# A nanobody against grass carp interleukin-2

Our target was interleukin-2 from Ctenopharyngodon idella.

Target sequence: MSALNWICALTLALVCSLSAQPVKRSIIAQDMFKTAFKGFKDGISAKCPKDTRLYSPDIQEDCLSSALKCTIAELKVLEVECNVTENDDFMMIYEGLNKEKWNTSSSSPRNCTCELYNQTHVKEFVENMERLVQLLYTRTQ

Starting nanobody, numbered sequentially rather than by an antibody scheme: QVQLQESGGGLVQAGGSLRLSCAASGSISSIDAAGWYRQAPGKQREFVAISVGGSTDYAGSVKGRFTISRDNAKNTVYLQMNSLEPEDTAVYYCNVASGYRGYWGQGTQVTVSA

A model of the two together, with the target as the first chain:
Amino acid sequence: MSALNWICALTLALVCSLSAQPVKRSIIAQDMFKTAFKGFKDGISAKCPKDTRLYSPDIQEDCLSSALKCTIAELKVLEVECNVTENDDFMMIYEGLNKEKWNTSSSSPRNCTCELYNQTHVKEFVENMERLVQLLYTRTQ
Amino acid sequence: QVQLQESGGGLVQAGGSLRLSCAASGSISSIDAAGWYRQAPGKQREFVAISVGGSTDYAGSVKGRFTISRDNAKNTVYLQMNSLEPEDTAVYYCNVASGYRGYWGQGTQVTVSA
Repeated sequence: MSALNWICALTLALVCSLSAQPVKRSIIAQDMFKTAFKGFKDGISAKCPKDTRLYSPDIQEDCLSSALKCTIAELKVLEVECNVTENDDFMMIYEGLNKEKWNTSSSSPRNCTCELYNQTHVKEFVENMERLVQLLYTRTQ
Repeated sequence: QVQLQESGGGLVQAGGSLRLSCAASGSISSIDAAGWYRQAPGKQREFVAISVGGSTDYAGSVKGRFTISRDNAKNTVYLQMNSLEPEDTAVYYCNVASGYRGYWGQGTQVTVSA
């Protein structure tokens, strides 16, 4: 067995090891998403008109798909009302909610109407959105 | 790395009670969301209960009989199961989110005899 064979074997093993490392390509990195939520939640009330109200879905296992859709739609309202289009935390949250393939399935799914949810101030809306995301994380990985 | 250890399952007569526990250990800062699911032989895994923040929700078949709770100081999730029926026989799985990561337990068998 030549020294070249050992070098090739080590190189191949290193490449295989790097290729085998878990890569979460379809999910926004959890640390970045957590940081975005913390920054956004802490700072958003100061950026919004005091009278801004948003439909804030309740967390019910049979309404997760509707709740997610409603939350995303209300984020666009928040974006305009609070002028946060270029905010990095907003962009990370919005893109993560839209691009991630969340498991919203239920054994007894319902369509829940966004306009029937309670309206809340922005801080409570963001807190409820974070709770929804935390629940959806129980269903990933 | 977080590990979930379930306990409290076993054999019980109809009408009896059990309390399931799910202790989270390892690199865990908090339990942000928790749930219980169950799978009976030949069936798909089904929802039993969830707890997110201060809110809870239950499958209709267990409302009024089962209670999910959490002890955040112990990083432990509970399922109190009262008035057990043979239809509750299943493997029960604990499910937890911490640090925006989801974890599943290995399951604990609950068997309810007539």

None of these binders was made or assayed, so every structure and binding effect is a prediction.

## CDR3 and its neighbours

We began with p.Asn95Ile/p.Tyr100Trp. The nanobody's Asn95 hydrogen-bonded to the backbone of target Thr138, while its Tyr100 lay against target residues including Phe37, Val133 and Tyr137 and hydrogen-bonded to Glu130. Computed binding fell sharply, and no reliable pose emerged. Isoleucine cannot make a side-chain hydrogen bond, and tryptophan may have been too bulky.

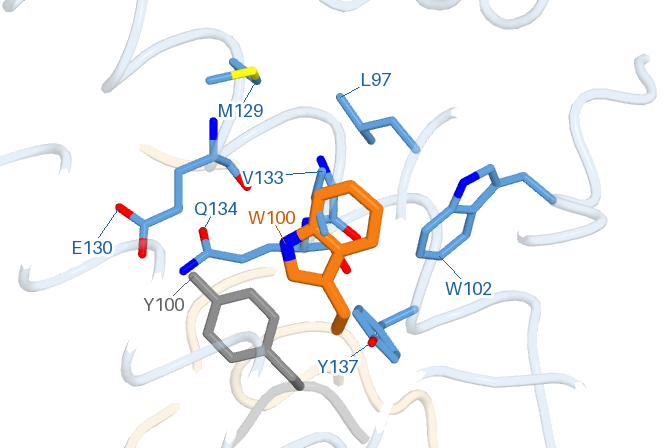
The p.Tyr100Trp edit near target Glu130, Val133 and Tyr137, with the old side chain gray, the new one orange and target residues blue. Here and below, any dashes link polar atoms that lie close in one sampled model; the description keeps to bonds found in a majority of the models.

Step two, p.Asp57Tyr/p.Tyr100Phe, changed that same tyrosine and a CDR2 aspartate bonded to the backbone of target Glu61. The pair was predicted to diminish binding greatly, leaving the placement uncertain. Losing the aspartate's bond may have mattered, but the edits could not be judged separately.

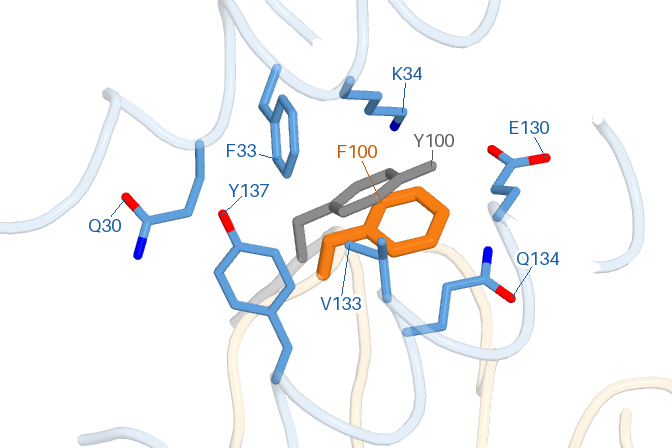
The p.Tyr100Phe edit among target Phe33, Lys34, Glu130 and Tyr137.

## The CDR1 and CDR2 contacts

Next came p.Asp32His/p.Asp57Asn. Asp32 rested on target Gln134, and Asp57, besides its backbone bond, sat near the like-charged target Asp62. We got a much weaker expected binder, with no dependable pose. Any relief from charge repulsion was apparently outweighed by costs at one or both positions.

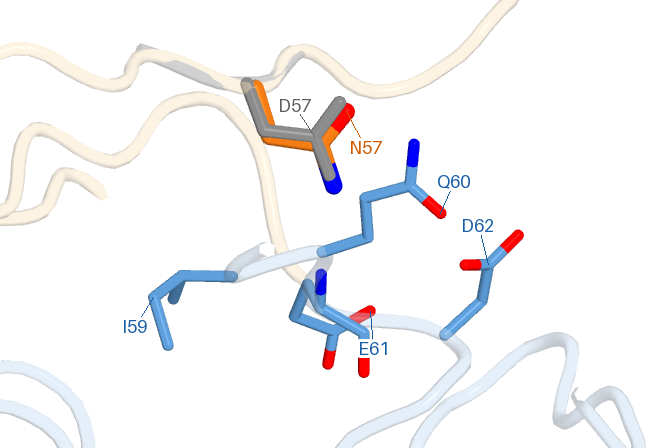
The p.Asp57Asn edit beside target Gln60, Glu61 and Asp62.

With p.Ile50Asn/p.Val52Asn, we replaced two residues that lay on target Leu135 and also touched Glu61 and Arg131, respectively. Computed binding dropped steeply, and the complex could not be modelled with confidence. Two polar amides probably made poor cover for a leucine.

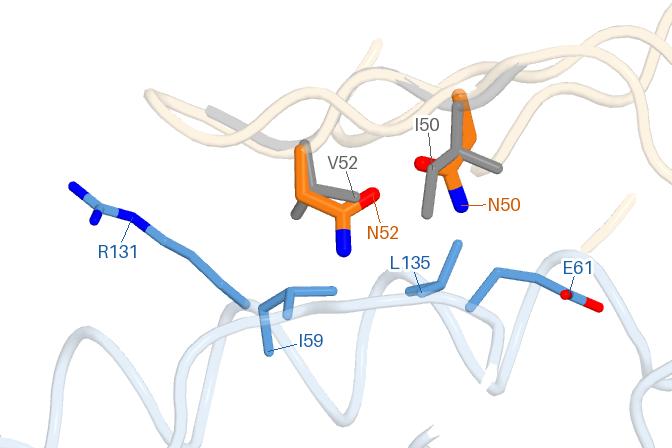
The p.Ile50Asn/p.Val52Asn edits near target Glu61, Arg131 and Leu135.

## CDR3 between target Gln30 and Thr138

Step five was p.Ala97Val/p.Gly99Asn. Ala97 sat against target Tyr137 and Thr138, while Gly99 only grazed Gln30. Computed binding went up, and this became our incumbent, the design to beat. Val97 now touched Gln134 and Thr138, and Asn99 made a backbone hydrogen bond to Gln134. The nanobody's Asp32 and Ser55 gained bonds to target Gln134 and Asp58, while its Tyr37 and Asn95 lost theirs, so the benefit may have come from a broader resettling.

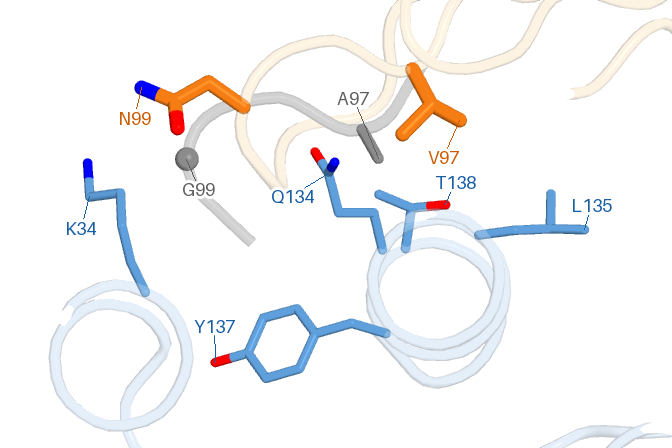
The p.Ala97Val/p.Gly99Asn edits near target Gln134, Tyr137 and Thr138.

Then we tried p.Arg101Glu, at an arginine that just brushed target Gln30 and Thr138. The edit was predicted to boost binding, and we kept it. Glu101 hydrogen-bonded to Gln30, and its negative charge plausibly suited a surface that also carried Lys34.

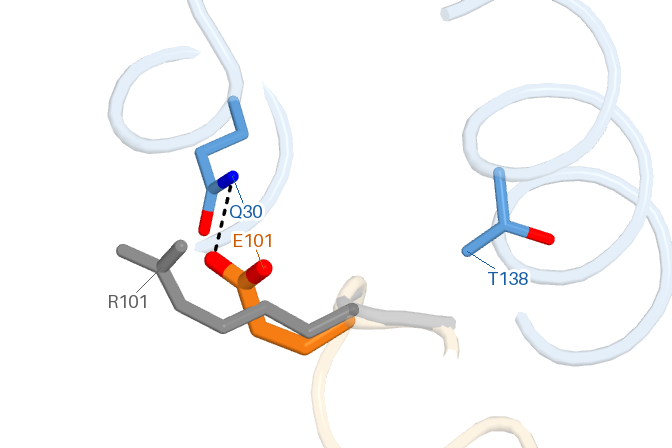
The p.Arg101Glu edit with target Gln30 and Thr138.

In p.Ser55Gly/p.Gly102Asp, the serine had been bonded to target Asp58 and the glycine had hardly reached Thr138. The result was expected to be a far weaker binder and had no trustworthy pose. Perhaps position 102 lacked room for a side chain, although the serine's bond was removed too.

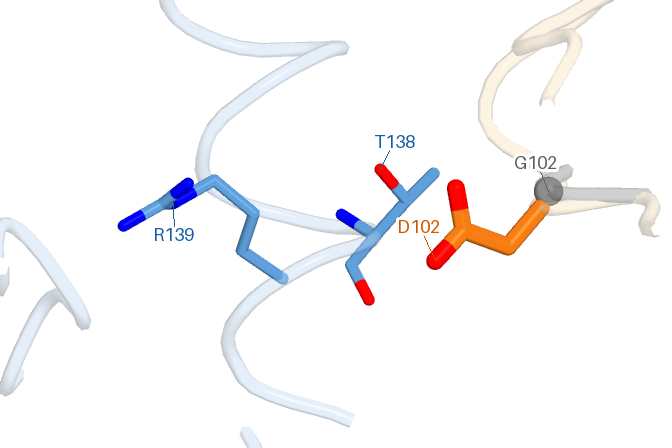
The p.Gly102Asp edit beside target Thr138 and Arg139.

Step eight, p.Gly53Glu/p.Tyr100His, altered a glycine at the fringe of target Arg131 and the tyrosine nestled among Phe33, Lys34 and Tyr137. Computed binding went far down, with no settled placement. Histidine's smaller, more polar ring may have filled this site poorly, or position 53 may have needed glycine.

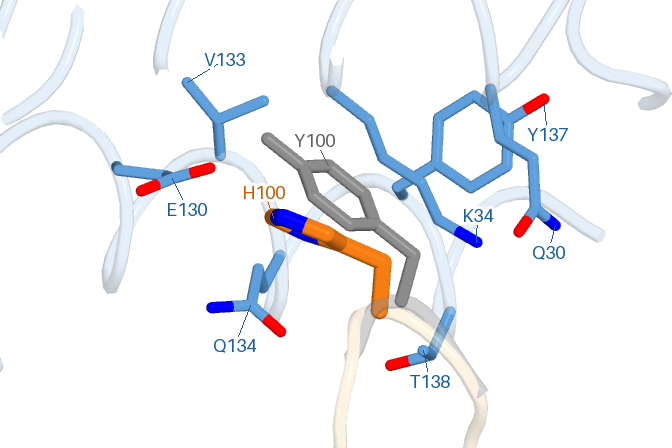
The p.Tyr100His edit among target Lys34, Glu130, Gln134 and Tyr137.

We followed with p.Ser98Tyr/p.Tyr100Leu, pairing the same tyrosine with a serine that scarcely met target Gln134. This was predicted to diminish binding severely, and no credible pose formed. A ring at 98 apparently could not stand in for one at 100, and may itself have crowded the loop.

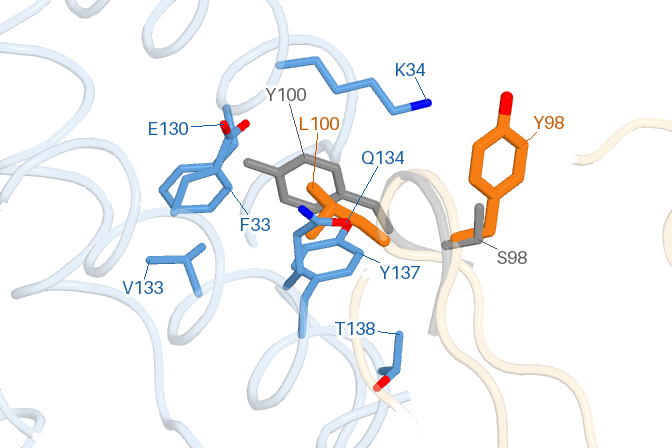
The p.Ser98Tyr/p.Tyr100Leu edits near target Phe33, Gln134 and Tyr137.

What about p.Asn99Asp, at a residue whose backbone bonded to target Gln134? Computed binding was essentially unchanged, so the incumbent stayed. Asp99 kept that bond and added a salt bridge to target Lys34, while the nanobody's Tyr100 lost some packing against Glu130. Exposed salt bridges often gain little, because water already serves both charges well.

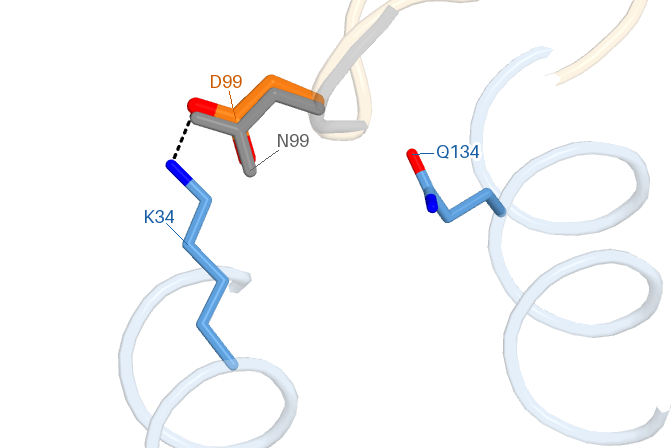
The p.Asn99Asp edit with target Lys34 and Gln134.

## Position 100 and the target's helices

Step eleven brought p.Asp57Ser/p.Tyr100Asp. Asp57 touched target Gln60 and bonded to the Glu61 backbone, and Tyr100 still lay between the helices. We obtained a much weaker expected binder that could not be placed reliably. Aspartate at 100 would offer little nonpolar surface and bring negative charge close to target Glu130.

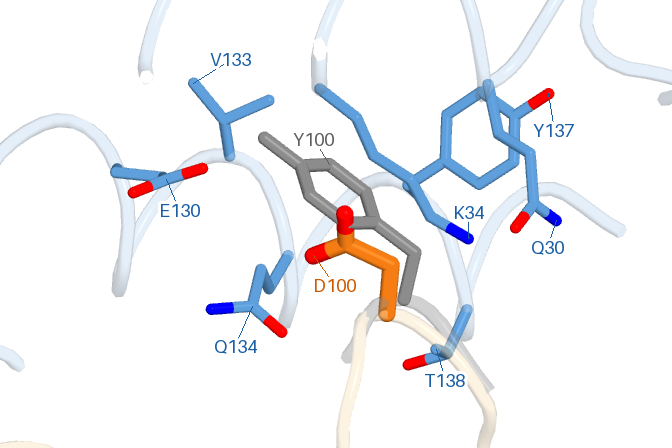
The p.Tyr100Asp edit near target Lys34, Glu130 and Tyr137.

Next was p.Val97Ala/p.Tyr100Phe, with the valine resting on target Gln134 and Thr138 and the tyrosine bonded to Glu130. Together they were predicted to boost binding, giving us a new incumbent. Ala97 returned to Tyr137, and Phe100 reached Phe37 and Val133 while keeping a backbone bond to Gln134. The nanobody's Tyr37 regained its bond to target Arg139, though Ser55, Asn99 and Glu101 lost hydrogen bonds. Better nonpolar packing may have paid for those losses. With the hydroxyl evidently dispensable here, suspicion for step two shifted toward p.Asp57Tyr.

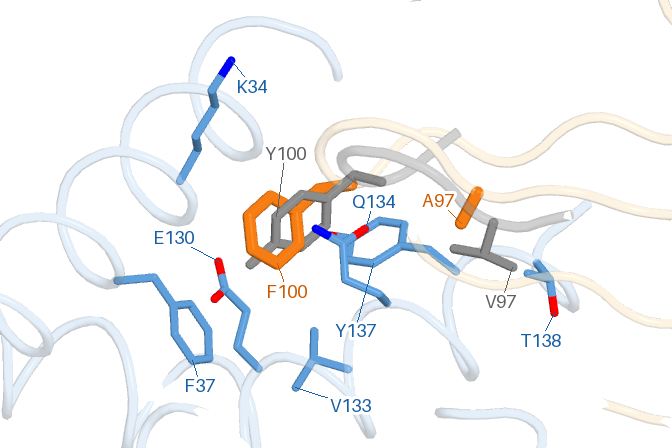
The p.Val97Ala/p.Tyr100Phe edits among target Phe37, Val133, Tyr137 and Thr138.

From there we tried p.Asn99Ser/p.Phe100Asp. Asn99 leaned on target Lys34, and Phe100 occupied the patch around Phe37 and Tyr137. Computed binding plunged, and the pose became uncertain. As before, a charged group probably suited that largely nonpolar site badly.

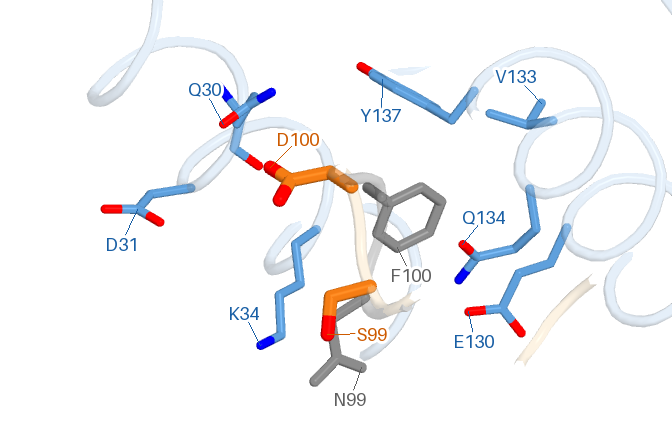
The p.Asn99Ser/p.Phe100Asp edits near target Lys34, Glu130 and Tyr137.

Step fourteen, p.Phe100Met/p.Gly102Arg, changed that ring and a glycine in faint contact with target Tyr137 and Thr138. The pair was predicted to diminish binding heavily, with no convincing complex. Methionine lacks a flat face for packing, and arginine may have been crowded or repelled by target Arg139.

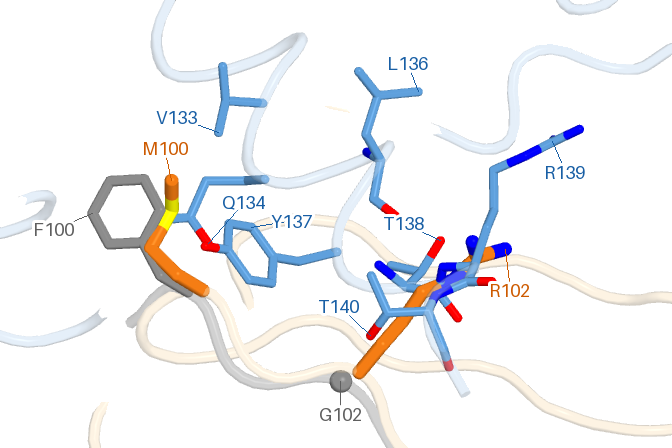
The p.Phe100Met/p.Gly102Arg edits near target Tyr137, Thr138 and Arg139.

Then came p.Asn95Gln/p.Phe100Ala, replacing the asparagine bonded to the target's Thr138 backbone and the ring beside Phe37. This was expected to be a far weaker binder. It settled into a different pose, with Gln95 bonded to target Ser26 and the backbones of Ile27 and Ala29, and Ala100 against target Glu95. Removing the ring probably cost the original pose its anchor.

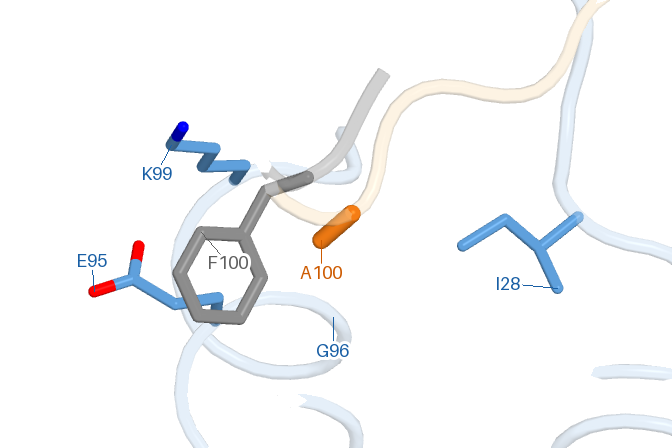
The p.Phe100Ala edit with target Ile28, Glu95, Gly96 and Lys99.

In p.Phe100Tyr/p.Glu101Lys, the ring had been packed against target Phe37 and Gln134, while the glutamate only skimmed Gln30 and Tyr137. Computed binding went down, so we kept the incumbent. Tyr100 bonded to Glu130 and, through a backbone bond, to Gln30, but lost its Gln134 contacts. Lys101 remained peripheral, and its charge may have been unwelcome near target Lys34, as arginine's seemed to be.

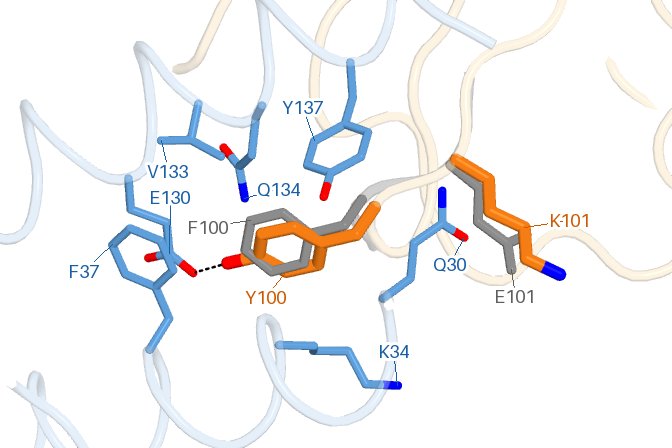
The p.Phe100Tyr/p.Glu101Lys edits near target Gln30, Lys34 and Glu130.

## CDR2 and target Arg131

Step seventeen was p.Val52Thr/p.Ser55Val. Val52 lay on target Ile59 and Arg131, and Ser55 had no lasting partner. The variant was expected to be a stronger binder and became the incumbent. Thr52 kept valine's contacts, added Leu135 and hydrogen-bonded to the Arg131 backbone, while Val55 barely reached the target. The nanobody's Phe100 also gained target Phe33, and Glu101 formed a salt bridge with Lys34, though Trp104 lost a bond to the Thr138 backbone. Threonine plausibly helped by adding a hydroxyl while preserving valine's branched shape, which asparagine had not done, but it was never tried alone.

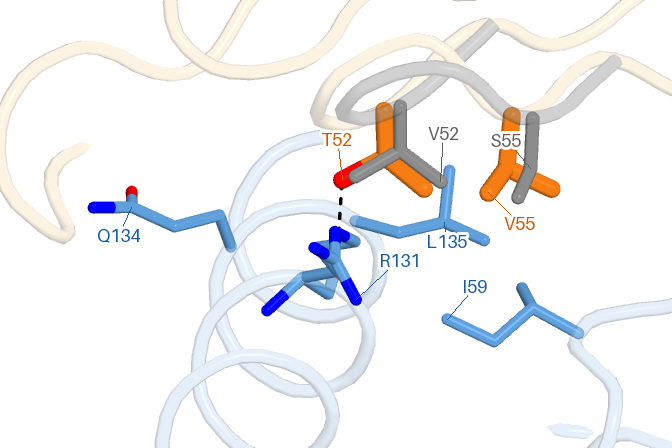
The p.Val52Thr/p.Ser55Val edits beside target Ile59, Arg131 and Leu135.

We then tried p.Gly53Leu/p.Phe100Tyr. Gly53 made a backbone hydrogen bond to target Arg131, and Phe100 spanned the patch from Phe33 to Tyr137. Computed binding fell a long way. Leu53 kept its bond and packed against Glu130 and Arg131, and Tyr100 bonded to Glu130, but the nanobody's Glu101 lost its salt bridge to Lys34. These contacts did not readily explain so large a drop.

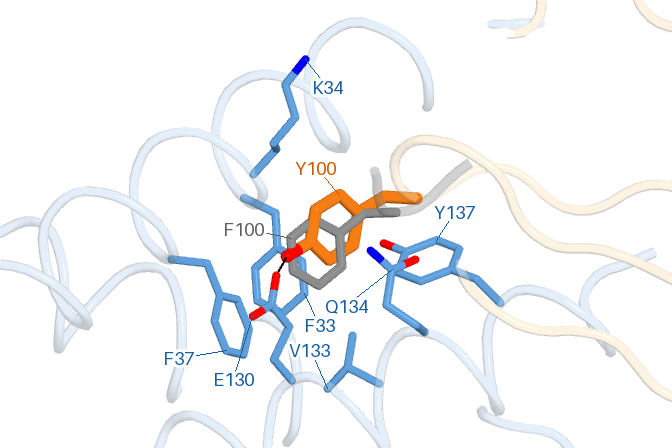
The p.Phe100Tyr edit among target Phe33, Phe37, Glu130 and Tyr137.

## The whole interface

The best design came from step seventeen and carried p.Val52Thr/p.Ser55Val/p.Gly99Asn/p.Tyr100Phe/p.Arg101Glu. It was expected to be a far stronger binder than the start, with a confidently modelled interface.

Final nanobody: QVQLQESGGGLVQAGGSLRLSCAASGSISSIDAAGWYRQAPGKQREFVAISTGGVTDYAGSVKGRFTISRDNAKNTVYLQMNSLEPEDTAVYYCNVASNFEGYWGQGTQVTVSA

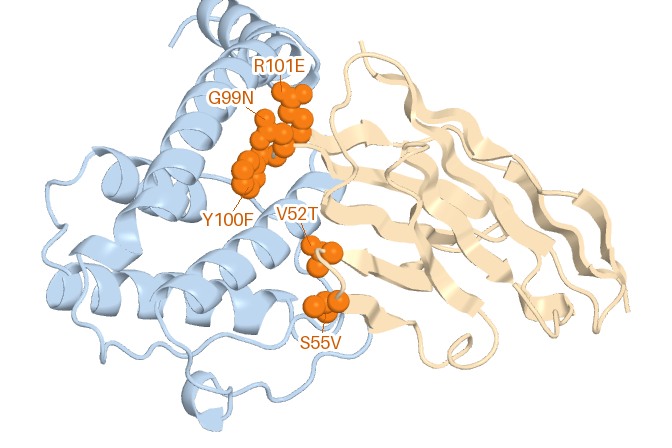
The final complex, with the target pale blue, the nanobody pale orange and side chains that differ from the start as orange spheres.

So what did this target want? The predictions favored a six-membered aromatic ring at nanobody position 100, against target Phe33, Phe37, Val133 and Tyr137. Phenylalanine featured in the best design, and tyrosine was workable. They favored glutamate over a positive residue at 101, near target Lys34, whereas a negative charge at 99 added nothing. In CDR2 they favored branched side chains over target Leu135, with Ile50 and Thr52, the latter also bonding to the Arg131 backbone.

The predictions also favored keeping the nanobody's Asn95 and Asp57, which bonded to the target backbone, and its glycines at 53 and 102. What they disfavored was paired asparagines over Leu135, or a nonaromatic residue, histidine or tryptophan at 100. All those losses came from paired edits, so the warning about any single position remained an inference.